# Designing a nanobody against a DUF3253 domain-containing protein

One helical leucine stands out on this target, a DUF3253 domain-containing protein: side chains from both CDR1 and CDR2 of the starting nanobody converge on it. The structures and binding effects described here are computed, not measured, so they may be mistaken.

Target sequence: MIRHLLAQRRPEQSICPSEVARALSDDAAVWRSLMPQVRTVAAAAAGRGLVRITQQGRTVDPATARGPIRLMRGPHFD

Starting nanobody: QVQLQESGGGLVQAGGSLRLSCAASGSIDDDTTTGWYRQAPGKQREFVAISYADLTGYAGSVKGRFTISRDNAKNTVYLQMNSLEPEDTAVYYCNVKIDGRSYWGQGTQVTVSA

Computed backbone of the complex, before any changes:
Amino acid sequence: MIRHLLAQRRPEQSICPSEVARALSDDAAVWRSLMPQVRTVAAAAAGRGLVRITQQGRTVDPATARGPIRLMRGPHFD
Amino acid sequence: QVQLQESGGGLVQAGGSLRLSCAASGSIDDDTTTGWYRQAPGKQREFVAISYADLTGYAGSVKGRFTISRDNAKNTVYLQMNSLEPEDTAVYYCNVKIDGRSYWGQGTQVTVSA
């Protein structure tokens, strides 16, 4: 899912975690409940280099980042 | 083109368990989204469970009783259903999303008797 959503974007573009959750379920109660797990999946994907986790356009460490994050293509996306 | 085949449905008494299987004709991996939906007579199809990588999600009515899982080596998705209730009676459908396309099985009937 994350790879699919990022592949639809230009390489410099980002997505938010809620776009991933809404792509998994169109039920608002369900996709909101998935948000903590989506962040965990994104952090694991960042550890494998599939994605970069960013704030204000800068790559951040998902273990210490606070506040809204974005997902971008990582160095091993392809 | 992915084809899905559900199996494992049947008749079971309330409190019983069933395990549904969904065999996919194509490769599934951790980027593949898999899910289960159900439709009772006279009702709309409703969400039951979803799996994506290590993420799992459940409808509130089945949380704690149902478990979605997958075996990527066998291209198979499972739904373990425990503590079944008569209101769980429905046709259960497997869903797989690959590259933004949804694929659906034909469904398997689950009937829970009081």

That leucine is the target's Leu24. The site also includes helical residues such as Ile2, Val30, Leu34, Gln37, Val38 and Val41, along with Met1 in a loop. Every substitution is on the nanobody, numbered sequentially along its chain. Each design is built on and compared with the current lead, initially the starting nanobody.

## Tyr52Ile/Leu55Ile

Both positions are in CDR2. Tyr52 rests against the target's Met1, Ile2 and Leu24 and hydrogen-bonds to the backbone of Met1 and Ile2, while Leu55 nestles among Leu24, Leu34, Gln37 and Val38. Predicted affinity is much lower, and the model cannot place the nanobody reliably. Isoleucine lacks tyrosine's ring and hydroxyl and branches closer to the backbone than leucine, so either change could spoil the fit.

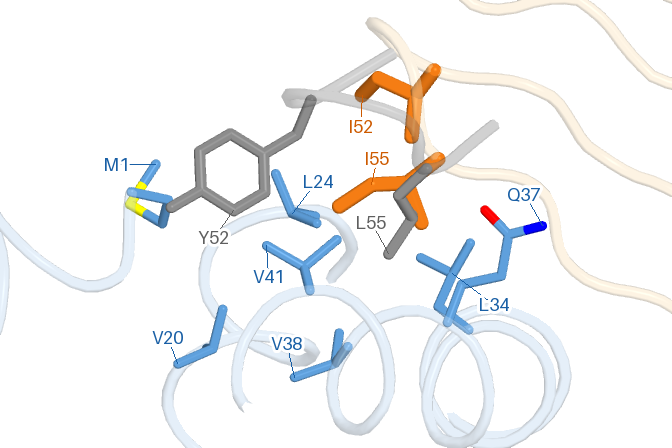
Tyr52Ile/Leu55Ile near the target's Met1, Leu24, Leu34 and Val38, with old side chains gray, new ones orange and target residues blue. Dashes in these pictures mark polar contacts in a single prediction; the text goes by what most predictions agree on, which may be fewer bonds.

## Leu55His/Asp99Tyr

Leu55 gives up its mostly nonpolar niche to histidine, and Asp99 in CDR3, which only grazes the target's His4, becomes tyrosine. The result is a large predicted loss, with no dependable binding arrangement. A flat, polar ring probably suits leucine's niche poorly, although the added bulk at 99 may contribute.

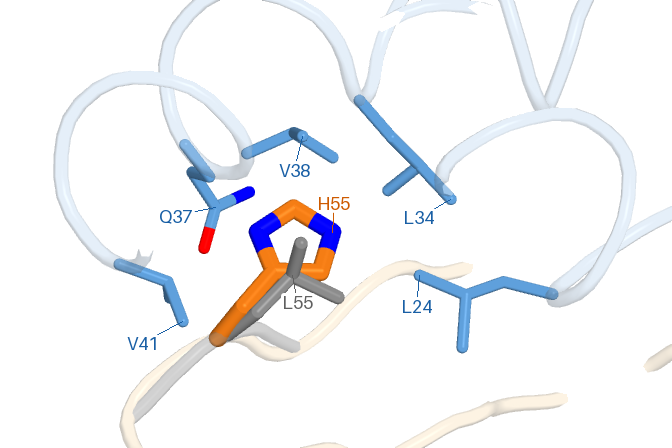
Leu55His laid onto the lead's pose, beside the target's Leu24, Leu34, Gln37 and Val38.

## Ala53Glu

The methyl group of Ala53, in CDR2, lies against the target's Val41. With glutamate here, predicted affinity is far lower and the docking becomes uncertain. A longer, charged side chain likely has trouble both fitting and staying hydrated against a valine.

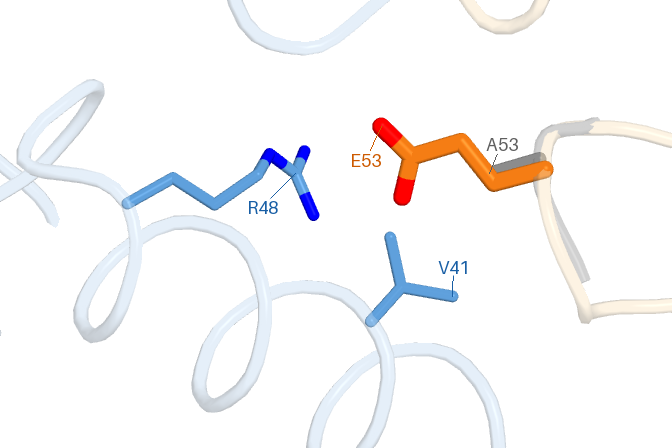
Ala53Glu overlaid on the lead's pose, with the target's Val41 and Arg48.

## Tyr52Ile/Leu55Asp

Isoleucine again replaces the tyrosine that spans the target's Met1, Ile2 and Leu24, while aspartate replaces the leucine beside Leu34 and Val38. This brings a large predicted loss, and no convincing complex emerges. Burying a carboxylate among hydrocarbons is usually costly, but its effect cannot be separated from the loss of the tyrosine.

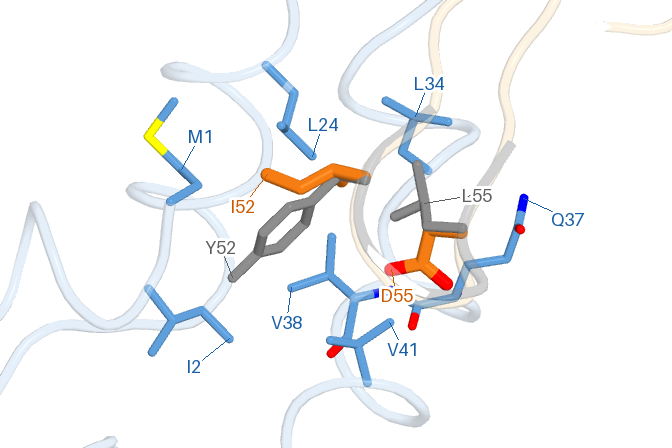
Tyr52Ile/Leu55Asp placed on the lead's pose, near the target's Met1, Ile2, Leu24, Leu34 and Val38.

## Gly100Thr

Gly100, in CDR3, makes only glancing contact with the target's His4. Predicted affinity is lower with threonine. The new side chain brushes Met1, His4 and Leu5, and the nanobody's Asp99 settles against His4. These added contacts do not explain the loss; perhaps the loop needs the backbone freedom of glycine.

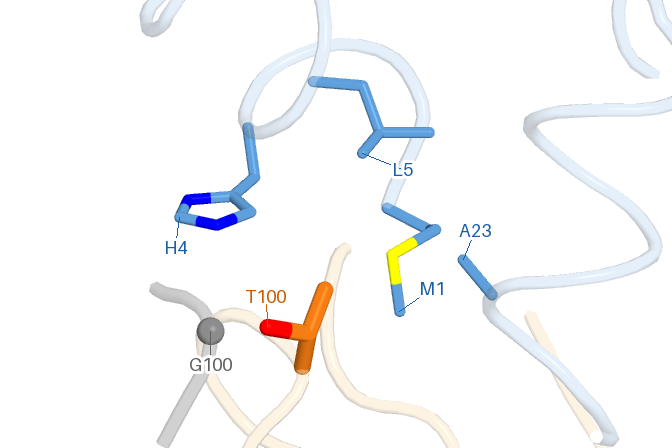
Gly100Thr beside the target's Met1, His4, Leu5 and Ala23.

## Asp31Thr/Leu55Arg

Asp31, in CDR1, hydrogen-bonds to the backbone of the target's Met1 through both its own backbone and its side chain. Leu55 sits between Leu24 and the helix carrying Leu34 and Val38. Together the substitutions give a large predicted loss and leave the binding mode unresolved. Threonine can still make a backbone bond, which makes the long, charged arginine the likelier problem.

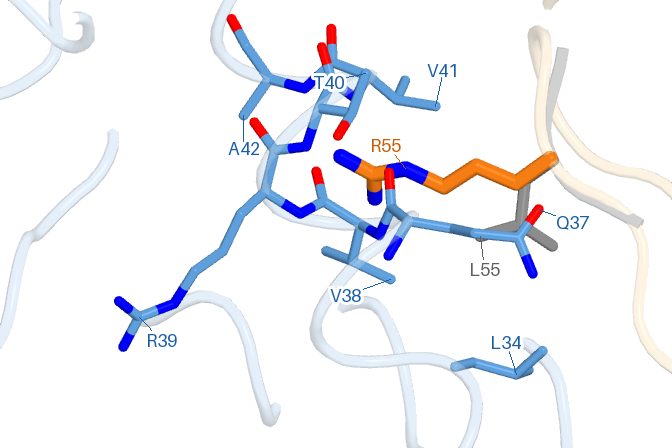
Leu55Arg superposed on the lead's pose, with the target's Leu34, Gln37, Val38 and Val41.

## Thr33Val/Leu55Arg

Thr33 in CDR1 and Leu55 in CDR2 both touch the target's Leu24, with Leu55 also reaching Leu34, Gln37 and Val38. Predicted affinity is again much lower, without a trustworthy placement. Valine is nearly the same shape as threonine, so suspicion falls on the arginine shared with the previous design.

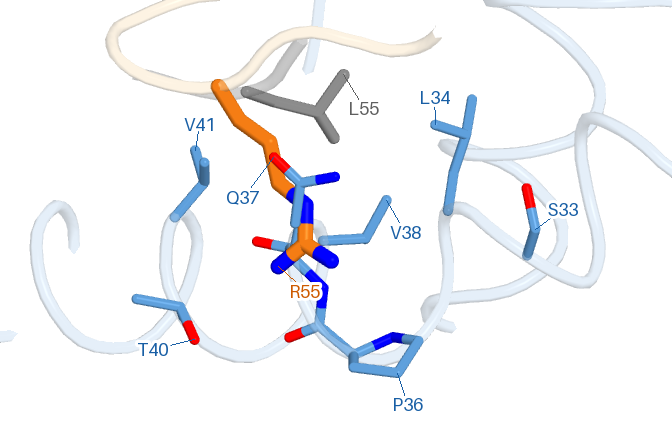
Leu55Arg set onto the lead's pose, near the target's Ser33, Leu34, Gln37 and Val38.

## Tyr52Glu

Here the only change is to Tyr52, which covers the target's Met1, Ile2 and Leu24 and bonds to the nearby backbone. A large predicted loss follows, and the model finds no clear way to dock the pair. Glutamate can accept hydrogen bonds, but it probably cannot stand in for a broad aromatic face with a hydroxyl at its tip.

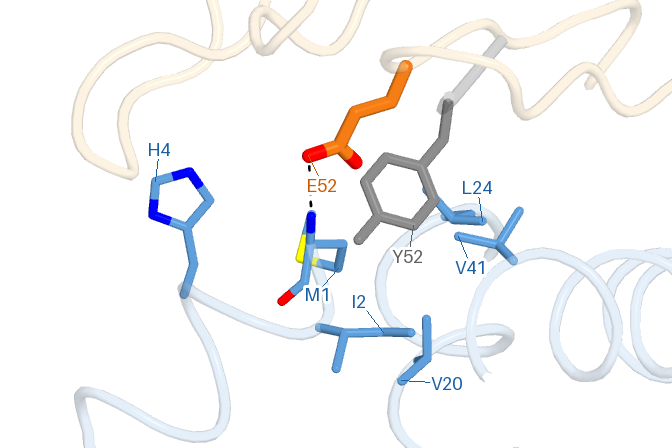
Tyr52Glu among the target's Met1, Ile2, Val20 and Leu24.

## Thr56Arg

Thr56, in CDR2, uses its backbone to hydrogen-bond to the target's Gln37. Arginine gives a predicted gain, and this design becomes the current lead. The backbone bond survives, and the nanobody's Tyr52 now also reaches the target's Val41. The arginine side chain shows no new partner, so the benefit may be indirect, perhaps a slightly different seating of CDR2.

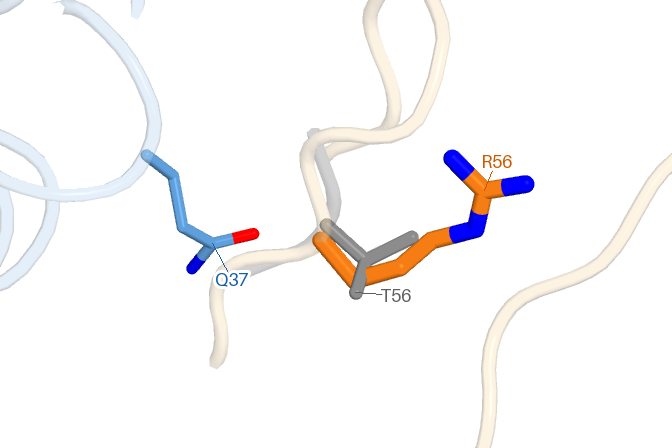
Thr56Arg next to the target's Gln37.

## Thr33Val/Asp54Thr

Thr33 leans on the target's Leu24, while Asp54 in CDR2 just skims Gln37. Predicted affinity is higher, so both substitutions join Thr56Arg in the current lead. Val33 contacts Met1 as well as Leu24, and Thr54 lightly touches Gln37 and Val41. Trading a hydroxyl for a methyl and removing a charge both plausibly suit this oily surface, though neither is tested alone. The result also supports arginine as the trouble in Thr33Val/Leu55Arg.

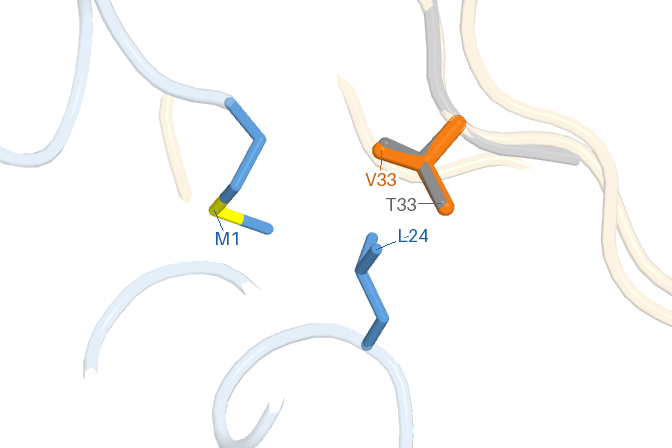
Thr33Val with the target's Met1 and Leu24.

## Ile50Pro/Tyr58Trp

Both residues belong to CDR2: Ile50 presses against the target's Leu24, and Tyr58 has no consistent partner on the target. The pair produces a large predicted loss, with no well-defined complex. Proline shortens the side chain and removes a backbone NH, which could disturb the strand leading into the loop. A contribution from the tryptophan cannot be excluded.

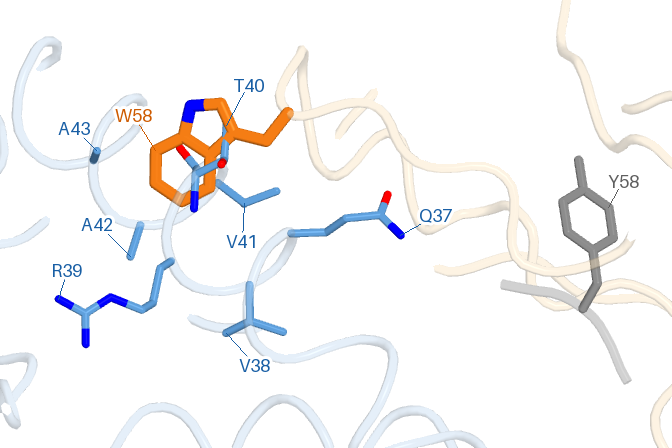
Tyr58Trp laid onto the lead's pose, with the target's Gln37 through Ala43.

## Leu55Ser

Leu55, surrounded by the target's Leu24, Leu34, Gln37 and Val38, is now changed on its own. With serine, predicted affinity is far lower and the nanobody's position is uncertain. This shows that losing the leucine is enough for a large predicted loss, probably because a small polar side chain leaves the hydrophobic niche unfilled.

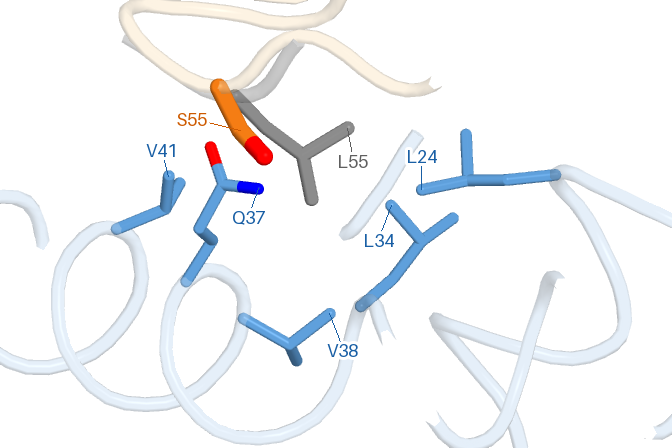
Leu55Ser overlaid on the lead's pose, among the target's Leu24, Leu34, Gln37 and Val38.

## Ile50Trp

Tryptophan replaces Ile50, another of the side chains gathered on the target's Leu24. The predicted loss is large, and no reliable docking is found. Both residues are hydrophobic, so size and shape are the likely issue: a rigid indole may not fit where a compact aliphatic group does.

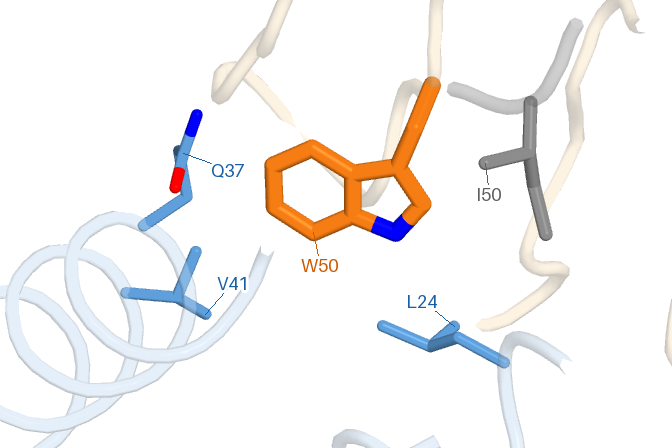
Ile50Trp near the target's Leu24, Gln37 and Val41.

## Asp31Leu/Leu55Thr

In the current lead, Asp31 holds the target's Met1 by a backbone-to-backbone hydrogen bond, and Leu55 still occupies its niche beside Leu24, Leu34 and Val38. Predicted affinity is much lower for this pair, and the arrangement of the complex is unclear. Threonine is short and polar like serine and could account for the result, leaving the effect of Asp31Leu unknown.

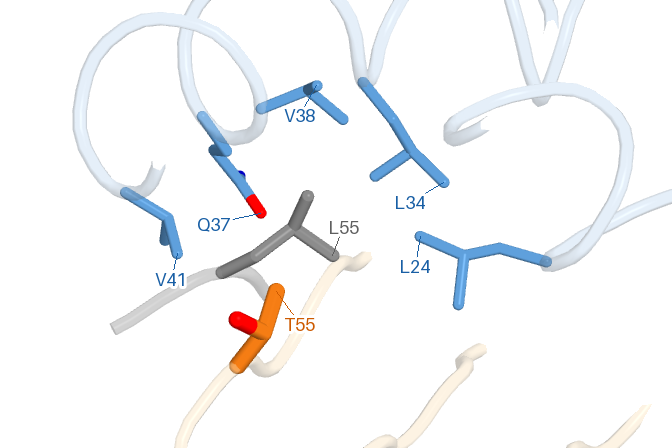
Leu55Thr beside the target's Leu24, Leu34, Gln37 and Val38.

## Thr32Asp/Ile50Leu

Thr32, in CDR1, makes no lasting contact with the target, whereas Ile50 touches Leu24. This design shows a predicted gain, and both substitutions are carried into the current lead. Asp32 has no regular target partner either, and Leu50 keeps the contact with Leu24, so the contacts do not explain the gain. Leucine may fit more comfortably at the same volume, or aspartate may influence the shape of CDR1.

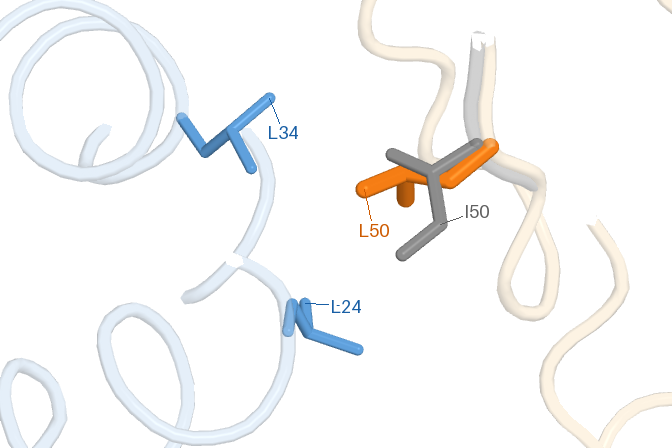
Ile50Leu with the target's Leu24 and Leu34.

## Val33Trp/Asp99Ser

Val33 lies against the target's Met1 and Leu24, and Asp99 is on the fringe of His4. The outcome is a large predicted loss. Trp33 still touches Leu24 and adds a hydrogen bond to its backbone, but the contact with Met1 is gone; Ser99 remains in faint contact with His4. The bulky ring may disrupt close packing by more than the new bond repays, although the serine could share responsibility.

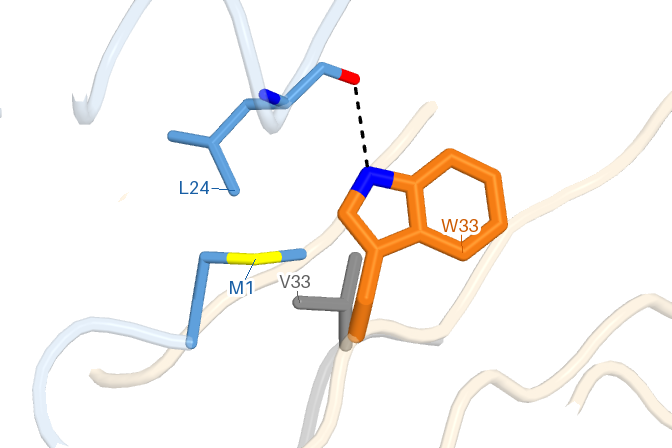
Val33Trp beside the target's Met1 and Leu24.

## Leu55Gln

Glutamine is roughly the size of Leu55, but brings an amide to the spot bordered by the target's Leu24, Leu34, Gln37 and Val38. Predicted affinity is far lower, with no credible bound position. Similar bulk is apparently not enough. Taken with the other variants here, this suggests a need for nonpolar character and possibly for leucine's particular shape.

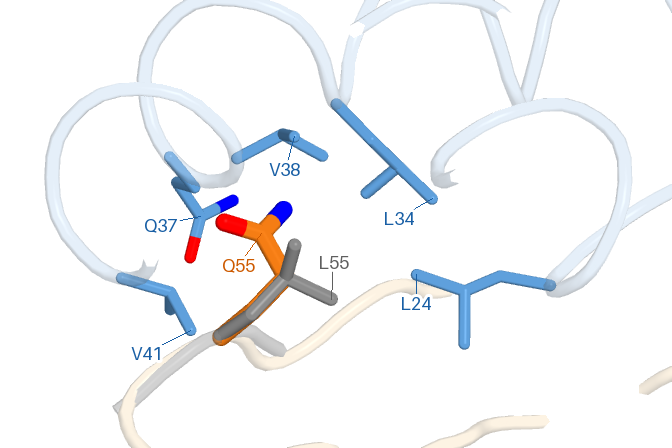
Leu55Gln placed on the lead's pose, among the target's Leu24, Leu34, Gln37 and Val38.

## Tyr52Val/Gly100Ala

Tyr52 now contacts the target's Met1, Ile2, Leu24 and Val41 and hydrogen-bonds to the Ile2 backbone, while Gly100 lies at the edge of His4. Changing both causes a large predicted loss, and the model settles on no firm complex. Valine probably cannot span the surface that tyrosine covers, and its side chain cannot make the hydrogen bond. Losing the glycine may add to the cost, given the result with Gly100Thr.

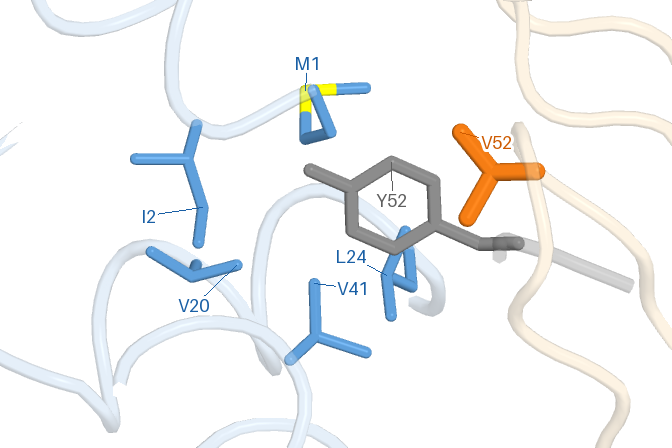
Tyr52Val near the target's Met1, Ile2, Leu24 and Val41.

## The resulting design

The best design overall carries Thr32Asp/Thr33Val/Ile50Leu/Asp54Thr/Thr56Arg. Its predicted affinity is much higher than that of the starting nanobody, and its interface is modelled with confidence.

Final sequence: QVQLQESGGGLVQAGGSLRLSCAASGSIDDDDVTGWYRQAPGKQREFVALSYATLRGYAGSVKGRFTISRDNAKNTVYLQMNSLEPEDTAVYYCNVKIDGRSYWGQGTQVTVSA

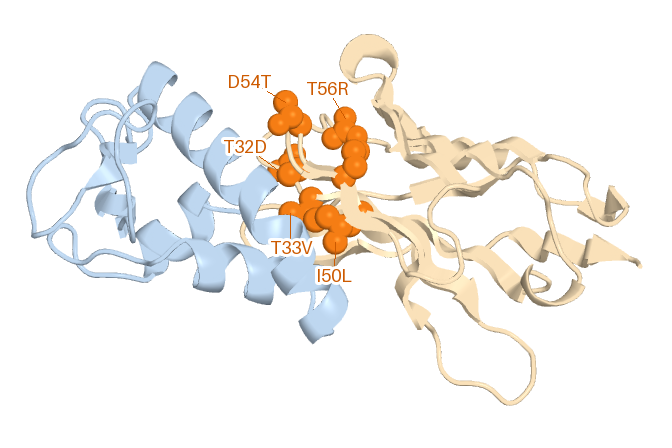
The whole final complex, with the target pale blue, the nanobody pale orange and side chains that differ from the start as orange spheres.

## What this target wants from a binder

The predictions favor closely fitted hydrophobic side chains around the target's Leu24, mostly supplied by CDR2. Keep the nanobody's Leu55 in the niche formed by Leu24, Leu34, Gln37 and Val38. Keep Tyr52 too, since it covers Met1, Ile2, Leu24 and Val41 while bonding to the Ile2 backbone. Every design that replaces either residue shows a large predicted loss.

Around these, the predictions favor compact nonpolar residues on the binder: valine at 33, leucine at 50 and alanine at 53, the last facing the target's Val41. Framework Phe47 covers the target's Val30, though no substitution tests it. Binder positions 31 and 56 contribute hydrogen bonds through their backbones, to Met1 and Gln37 respectively, and arginine is preferred to threonine at 56. Asp32 and Thr54 are in the best design, but their individual value is unknown.

The predictions argue against polar or charged replacements for Leu55, glutamate at 52 or 53, tryptophan at 50 and probably 33, and threonine in place of Gly100. On this surface, an extra contact or hydrogen bond appears to matter less than preserving the fit of the hydrophobic core.